The starting design was a minibinder of two helices, modelled lying across a mixed helix-and-strand surface of the flagellar protein FliL. Every pose and outcome here reflects how a structure prediction saw the interface, and none was measured at the bench.

Target sequence: MRRFALWSTAVLTLWFSTLVQAAEAPDDLLQYIDLKPSFVLNVQSASGKMRYAKIDAAIKVKTRSAAALVEQHMPYVRNIMVMLLSATPGDKLRSVQGREEVRLEALKRIQDFFKKEENRPVADDLLFTAFVVQ

Starting design: DDEDDEEEEEDEIIEELQKKLSKLYKKLYKILKKMKENFEKGLSPSEKKKLFKKYMKRLEKINEKLYKAFEMMIEAKDDDDEEEEEQ

On the binder's first helix, Leu21, Ser22 and Tyr25 met the target's strands around Leu41, Asn42 and Tyr52. Further along, binder Leu32, Met35 and Phe39 lay on the target's helices near Pro75, Tyr76 and Asn79. The second helix ran back the other way, from Lys48 beside target Glu117, through Phe52 and Met56 over target Pro75, to Leu66, Phe70 and Ile74 on the strands. Each round put one binder mutation into the working design, meaning the best so far.

Round 1. Phe70→Arg was predicted to weaken binding severely. On the second helix, the phenyl ring had rested against target Val40, Tyr52, Ala53, Lys54 and Gln134. With arginine, the binder could not be placed reliably. A flexible cation probably made a poor substitute on this partly hydrophobic patch, particularly next to a target lysine. Phe70 stayed.

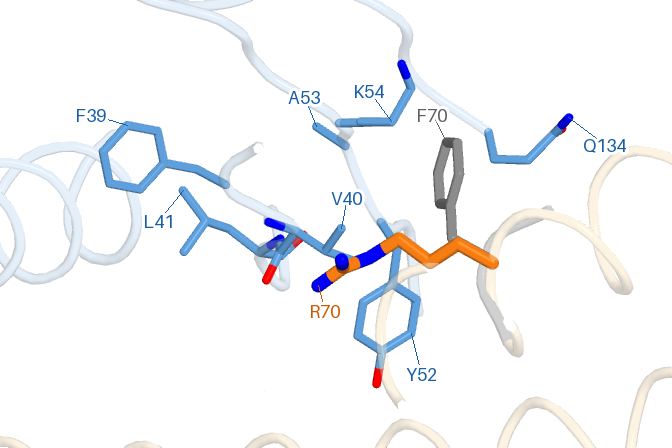
Phe70→Arg laid onto the earlier pose near target Val40, Tyr52 and Lys54, with the old side chain gray, the new one orange and target residues blue. Dashes in these pictures mark polar contacts in a single prediction; only those that persist from model to model count as bonds in the text.

Round 2. The expected effect of Ser22→Asp on affinity was beneficial. This first-helix serine had offered only a backbone hydrogen bond to target Tyr52. Aspartate kept it, added a side-chain hydrogen bond to the same residue and formed a salt bridge with target Arg51. Binder Leu32 also gained a backbone hydrogen bond to target Asn79. Pairing an acid with the arginine was the likely source of the gain, and Asp22 entered the working design.

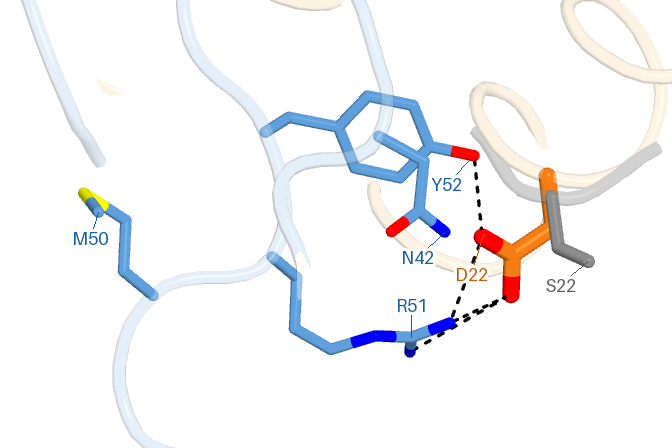
Ser22→Asp with target Arg51 and Tyr52.

Round 3. Following Phe70→Met, modelled binding was greatly reduced. The ring's contacts on the target strands, now including Val132, gave way to a complex with no dependable geometry. Methionine is hydrophobic and uncharged, so arginine's charge could not be the whole story at this position. The mutation was dropped.

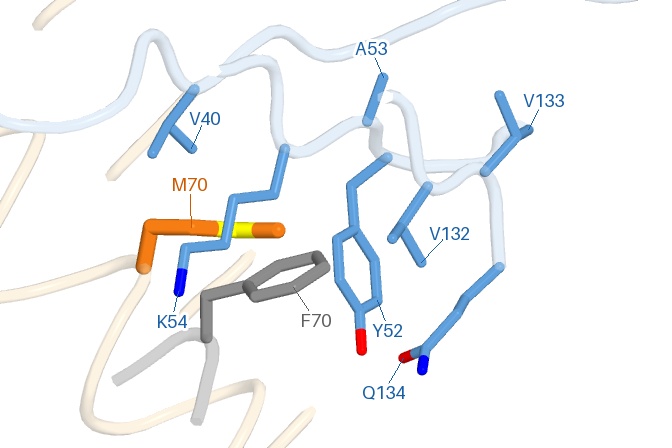
Phe70→Met among target Val40, Tyr52, Ala53, Lys54 and Val132.

Round 4. Against the working design, Lys48→Asn was predicted to be far worse. The lysine, early in the second helix, had formed a salt bridge with target Glu117, and without it the binder's placement became uncertain. Asparagine lacks both the reach and the charge, which suggested that the ion pair helped secure this end of the interface. Lys48 was kept.

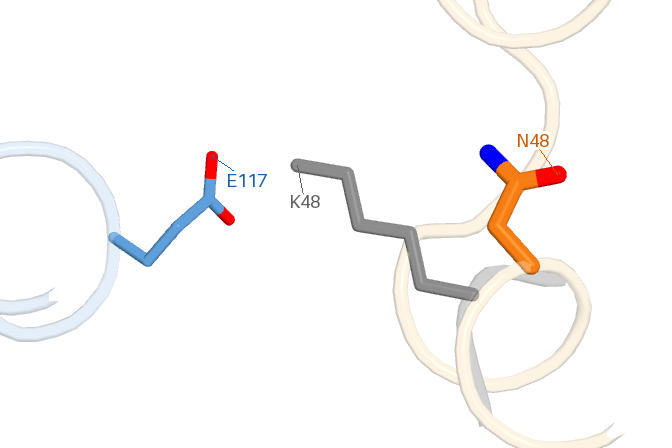
Lys48→Asn laid onto the earlier pose, beside target Glu117.

Round 5. As a result of Leu32→Lys, computed affinity decreased. The first-helix leucine had sat against target Asn79 and Val82. Lysine instead lay along target Met83 and Ala87 and hydrogen-bonded to Ser86, and the whole binder shifted. Binder Tyr25 lost its bond to target Ser86, and binder Met35 moved from target Pro75 to Met83. The new contacts apparently did not repay the loss of a snug nonpolar fit, so leucine remained.

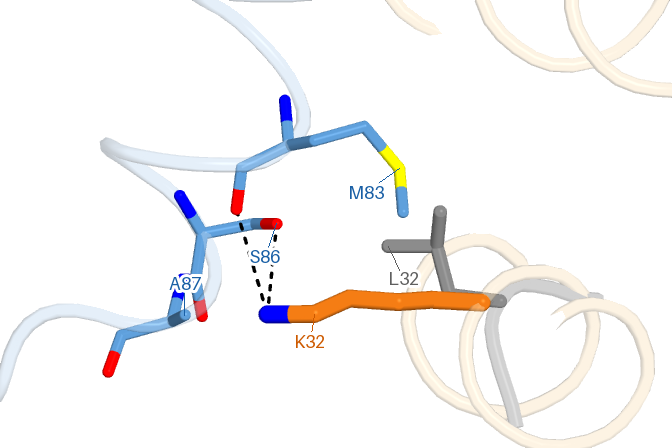
Leu32→Lys near target Met83, Ser86 and Ala87, with the old binder laid onto the new pose.

Round 6. Phe70→Leu was predicted to weaken binding sharply. Once more, removing the ring from target Val40, Tyr52 and their neighbours left no trustworthy pose. Leucine is nonpolar and suits a helix, yet it fared as poorly as methionine and arginine. The site seemed to need a broad, flat aromatic surface, and Phe70 was retained.

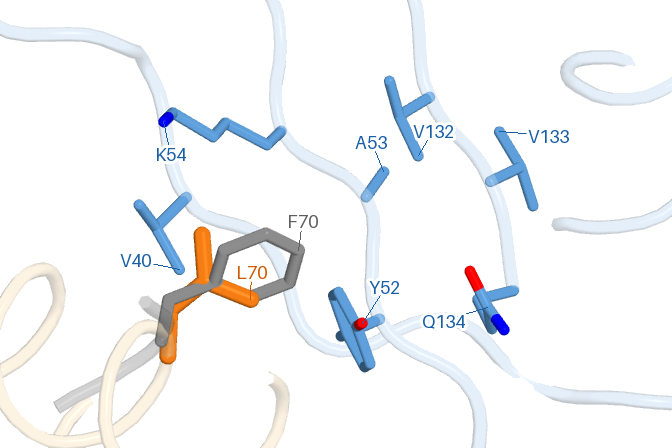
Phe70→Leu with target Val40, Tyr52, Lys54 and Val132.

Round 7. No real effect on affinity was expected from Tyr67→Trp. Both rings, about a helical turn from binder Phe70, leaned on target Lys54. Either can cover the hydrocarbon stem of a lysine, and the larger indole found no further partner. Tyrosine stayed.

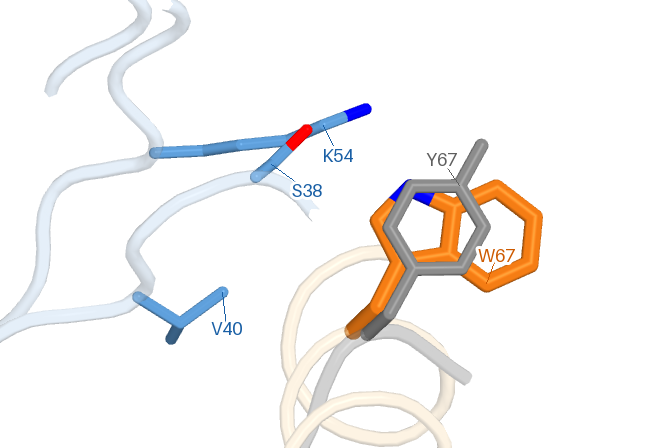
Tyr67→Trp near target Ser38, Val40 and Lys54.

Round 8. Following Asn63→Gln, predicted binding was essentially unaltered. Midway along the second helix, asparagine had touched target Pro37, whereas glutamine only grazed target Ser38, Phe39 and Val40. The backbone bond from binder Leu32 to target Asn79 also disappeared. Neither amide appeared to be a major anchor, and the mutation was not adopted.

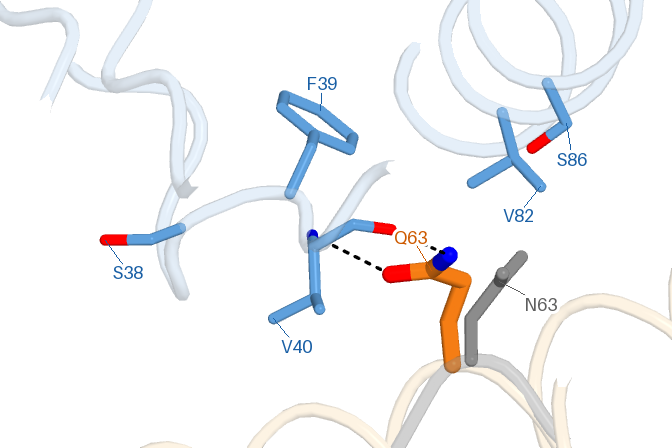
Asn63→Gln near target Ser38, Phe39 and Val40, with the old binder laid onto the new pose.

Round 9. Compared with the working design, Phe52→Val came out far worse in the prediction. This second-helix ring had covered target His73, Pro75 and Tyr76, and the valine variant had no well-defined placement. Aromatic rings stack well on proline and on each other. Valine was probably too short to span that surface, and it is also less comfortable in a helix. Phe52 stayed.

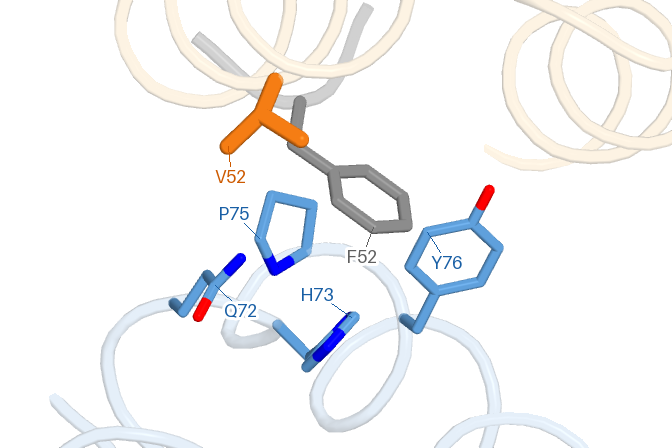
Phe52→Val with target His73, Pro75 and Tyr76.

Round 10. With Lys54→Asn in the binder, predicted affinity increased greatly. Neither residue made a lasting contact with the target from this spot on the second helix. Nearby, binder Met56 gained packing against target Arg78, while the backbone bond from binder Leu32 to target Asn79 was lost. These small changes did not explain so large a gain, though removing a charge from a lysine-rich stretch may have acted indirectly. Asn54 was carried forward.

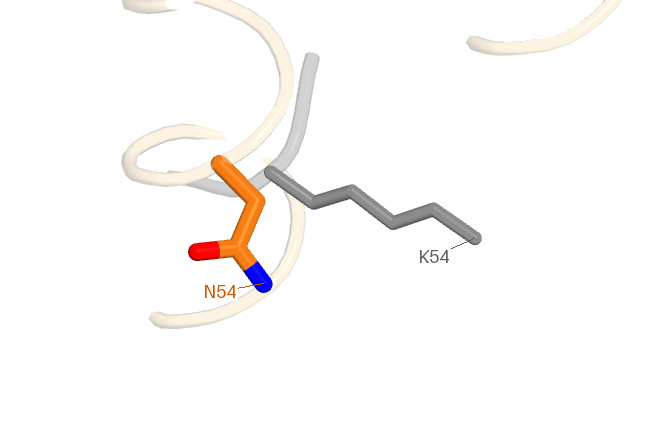
Binder Lys54→Asn, with no target residue close enough to draw.

Round 11. Leu21→Ile was predicted to weaken binding substantially. Isoleucine still touched target Tyr52 from the first helix, but the position's backbone hydrogen bond to it was gone. Neighbouring binder Asp22 also lost its hydrogen bonds and packing with that tyrosine. Branching close to the backbone may have disturbed the local fit, and new packing by binder Tyr25 and Met73 did not compensate. Leucine was kept.

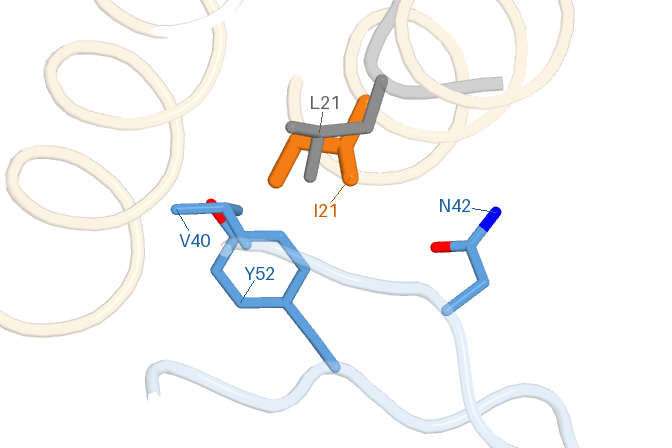
Leu21→Ile near target Val40, Asn42 and Tyr52.

Round 12. The computed effect of Tyr25→Leu on affinity was beneficial. Leucine preserved the first helix's packing on target Leu41, Asn42 and Tyr52 while giving up the hydrogen bond to target Ser86. Binder Gln18 now hydrogen-bonded to target Arg51 and Tyr52, although the backbone bonds from binder Leu21 and Asp22 to that tyrosine lapsed, as did the contact of binder Tyr29 with target Met83. The smaller side chain plausibly let the helix settle better against the strands. Leu25 joined the working design.

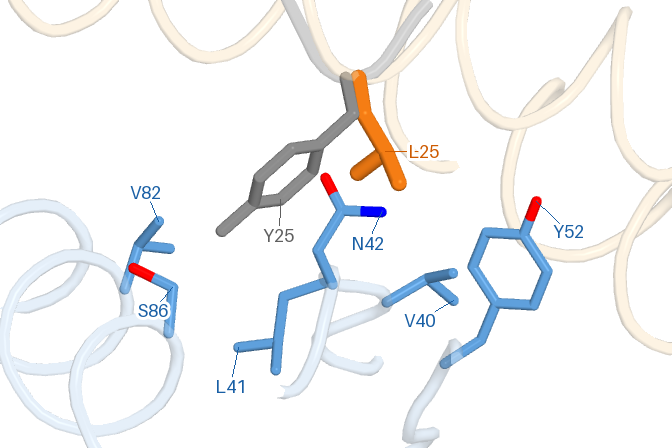
Tyr25→Leu with target Leu41, Asn42, Tyr52 and Ser86.

Round 13. Following Ile74→Lys, modelled binding was about the same. Both side chains lay against target Gln134, toward the end of the second helix. At this edge of the interface, lysine could presumably supply the contact with its stem and leave its charge in solvent. Ile74 remained.

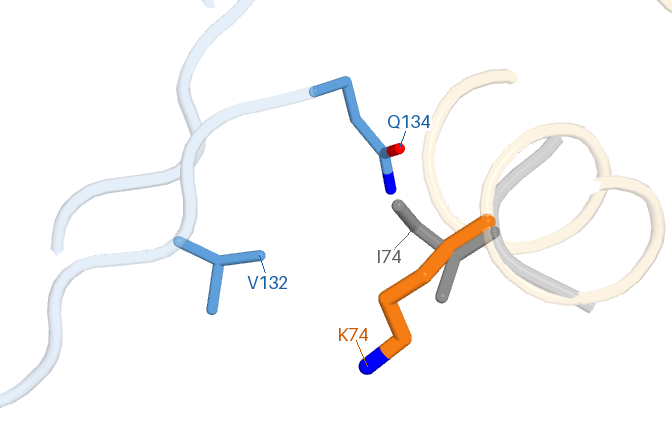
Ile74→Lys beside target Val132 and Gln134.

Round 14. Set against the working design, Lys53→Leu was predicted to be much worse. Neither side chain engaged the target consistently from the second helix. Elsewhere, binder Phe52 and Met56 picked up contact with target Asn79, while binder Tyr29 lost its hydrogen bonds to target Asn42 and its packing on Val82. That loss may have mattered, but the contacts did not show how the mutation caused it. Lys53 stayed.

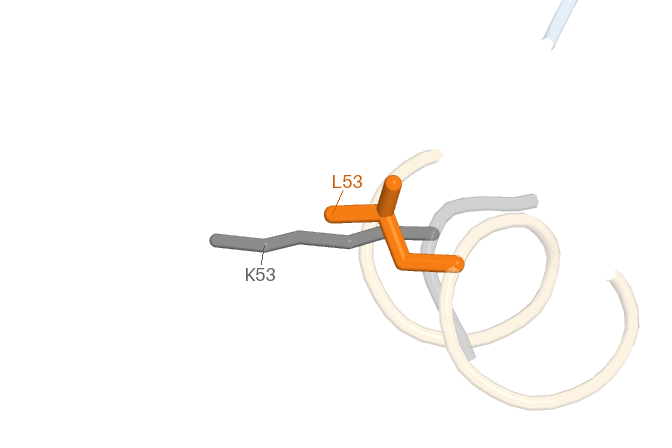
Binder Lys53→Leu, with the old binder laid onto the new pose and no target residue near enough to draw.

Round 15. As a result of Leu25→Asn, expected affinity fell steeply. Where leucine had fitted against target Leu41, Asn42 and Tyr52, asparagine merely brushed them and Val40. Binder Asp22 regained its backbone bond to target Tyr52, but binder Gln18 lost its bond to target Arg51, and binder Tyr29 its bonds to target Asn42. Taken with the tyrosine result, this suggested a need for moderate nonpolar bulk. Leu25 was retained.

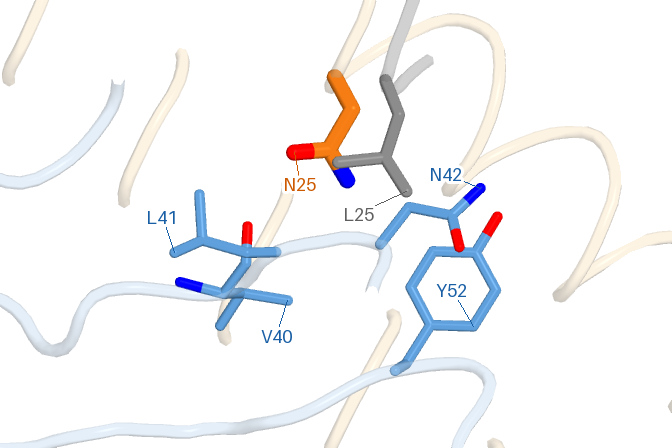
Leu25→Asn among target Val40, Leu41, Asn42 and Tyr52.

Round 16. Gln18→Ala left predicted binding largely unchanged. Alanine, on the first helix, gave up the contacts with target Arg51 but kept the packing and backbone hydrogen bond to target Tyr52. The glutamine's bond to the arginine therefore seemed dispensable, and unlikely to account for the gain in round 12. Gln18 stayed.

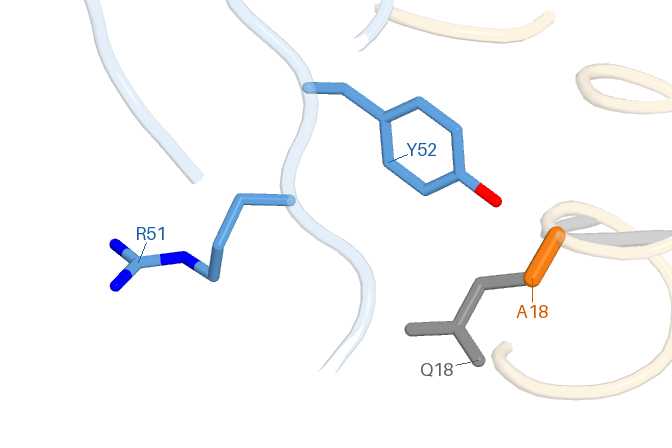
Gln18→Ala with target Arg51 and Tyr52.

Round 17. Leu21→Met had no appreciable expected effect on affinity. Methionine lay on target Tyr52 as leucine had. Both are unbranched at the first side-chain carbon, which supported the idea that isoleucine's shape had been its problem. The working design kept leucine.

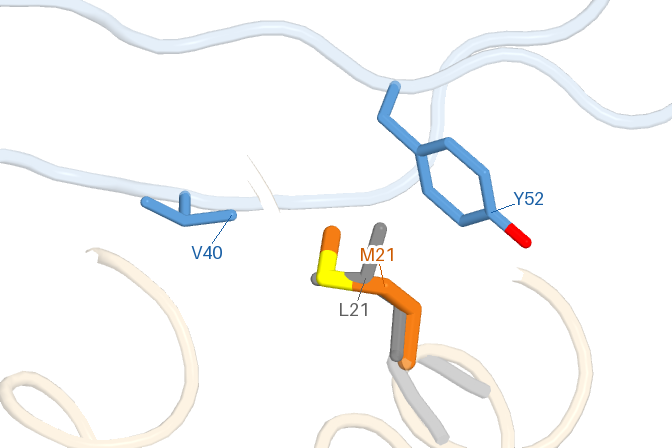
Leu21→Met near target Val40 and Tyr52.

Round 18. Following Glu64→Ala, computed binding was effectively unaltered. This second-helix position had no persistent target partner before or after. Both residues suit a helix, and the charge appeared to matter little. The mutation was set aside.

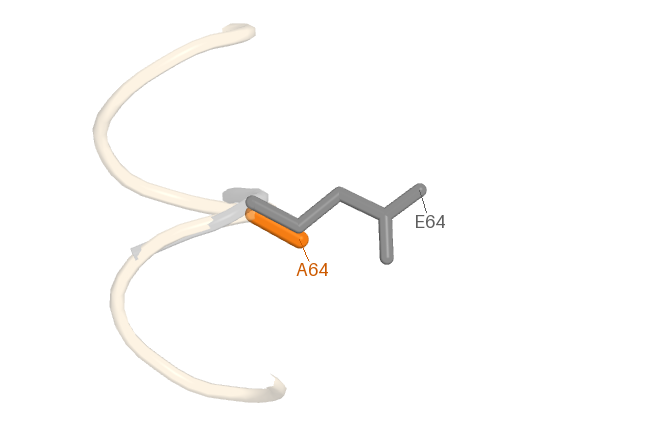
Binder Glu64→Ala, with no target residue within drawing range.

Round 19. Relative to the working design, Glu71→Met was predicted to be roughly equivalent. The second-helix glutamate had formed a salt bridge with target Lys54, and methionine packed against that lysine instead. The nonpolar contact may have offset the lost ion pair, or the pair may have been worth little. Glu71 remained.

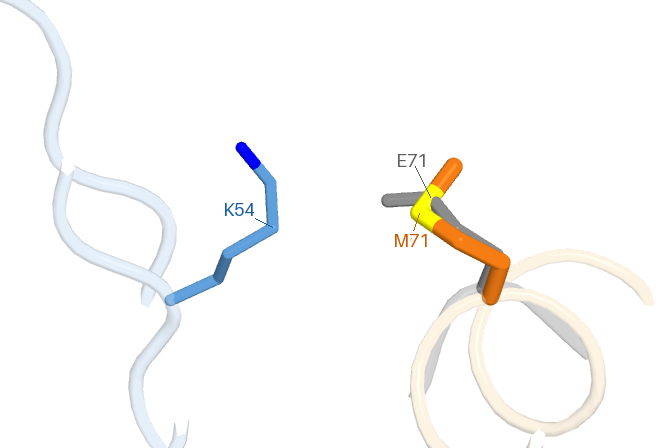
Glu71→Met beside target Lys54.

The best design overall carried Ser22→Asp/Tyr25→Leu/Lys54→Asn. It was predicted to bind far better than the starting design, with a confidently modelled interface.

Final design: DDEDDEEEEEDEIIEELQKKLDKLLKKLYKILKKMKENFEKGLSPSEKKKLFKNYMKRLEKINEKLYKAFEMMIEAKDDDDEEEEEQ

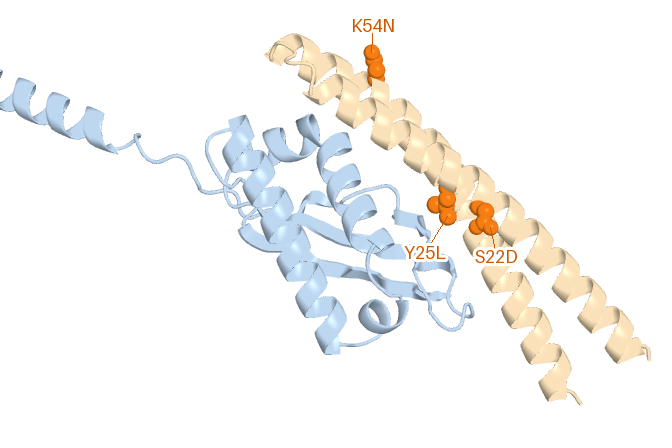
The final complex, with the target pale blue, the binder pale orange and the side chains changed from the start as orange spheres.

On FliL, the predictions favored an aromatic anchor on each part of the site: binder Phe70 on the strands around target Val40 and Tyr52, and binder Phe52 over target His73, Pro75 and Tyr76. Between them, they favored leucine at binder position 25, against target Leu41 and Asn42, and at 32, against target Asn79 and Val82. Position 21 suited leucine or methionine on target Tyr52. The preferred charges were an acid at binder 22 facing target Arg51 and a lysine at binder 48 facing target Glu117.

The predictions argued against replacing either anchor with a nonaromatic side chain, putting a polar or charged residue at 25 or 32, using isoleucine at 21, or removing the charge at 48. Binder positions 18, 63, 64, 67, 71 and 74 tolerated the replacements tried. Positions away from the target still deserved care, since the predictions strongly preferred asparagine to lysine at binder 54 and lysine to leucine at binder 53, for reasons the contacts left open.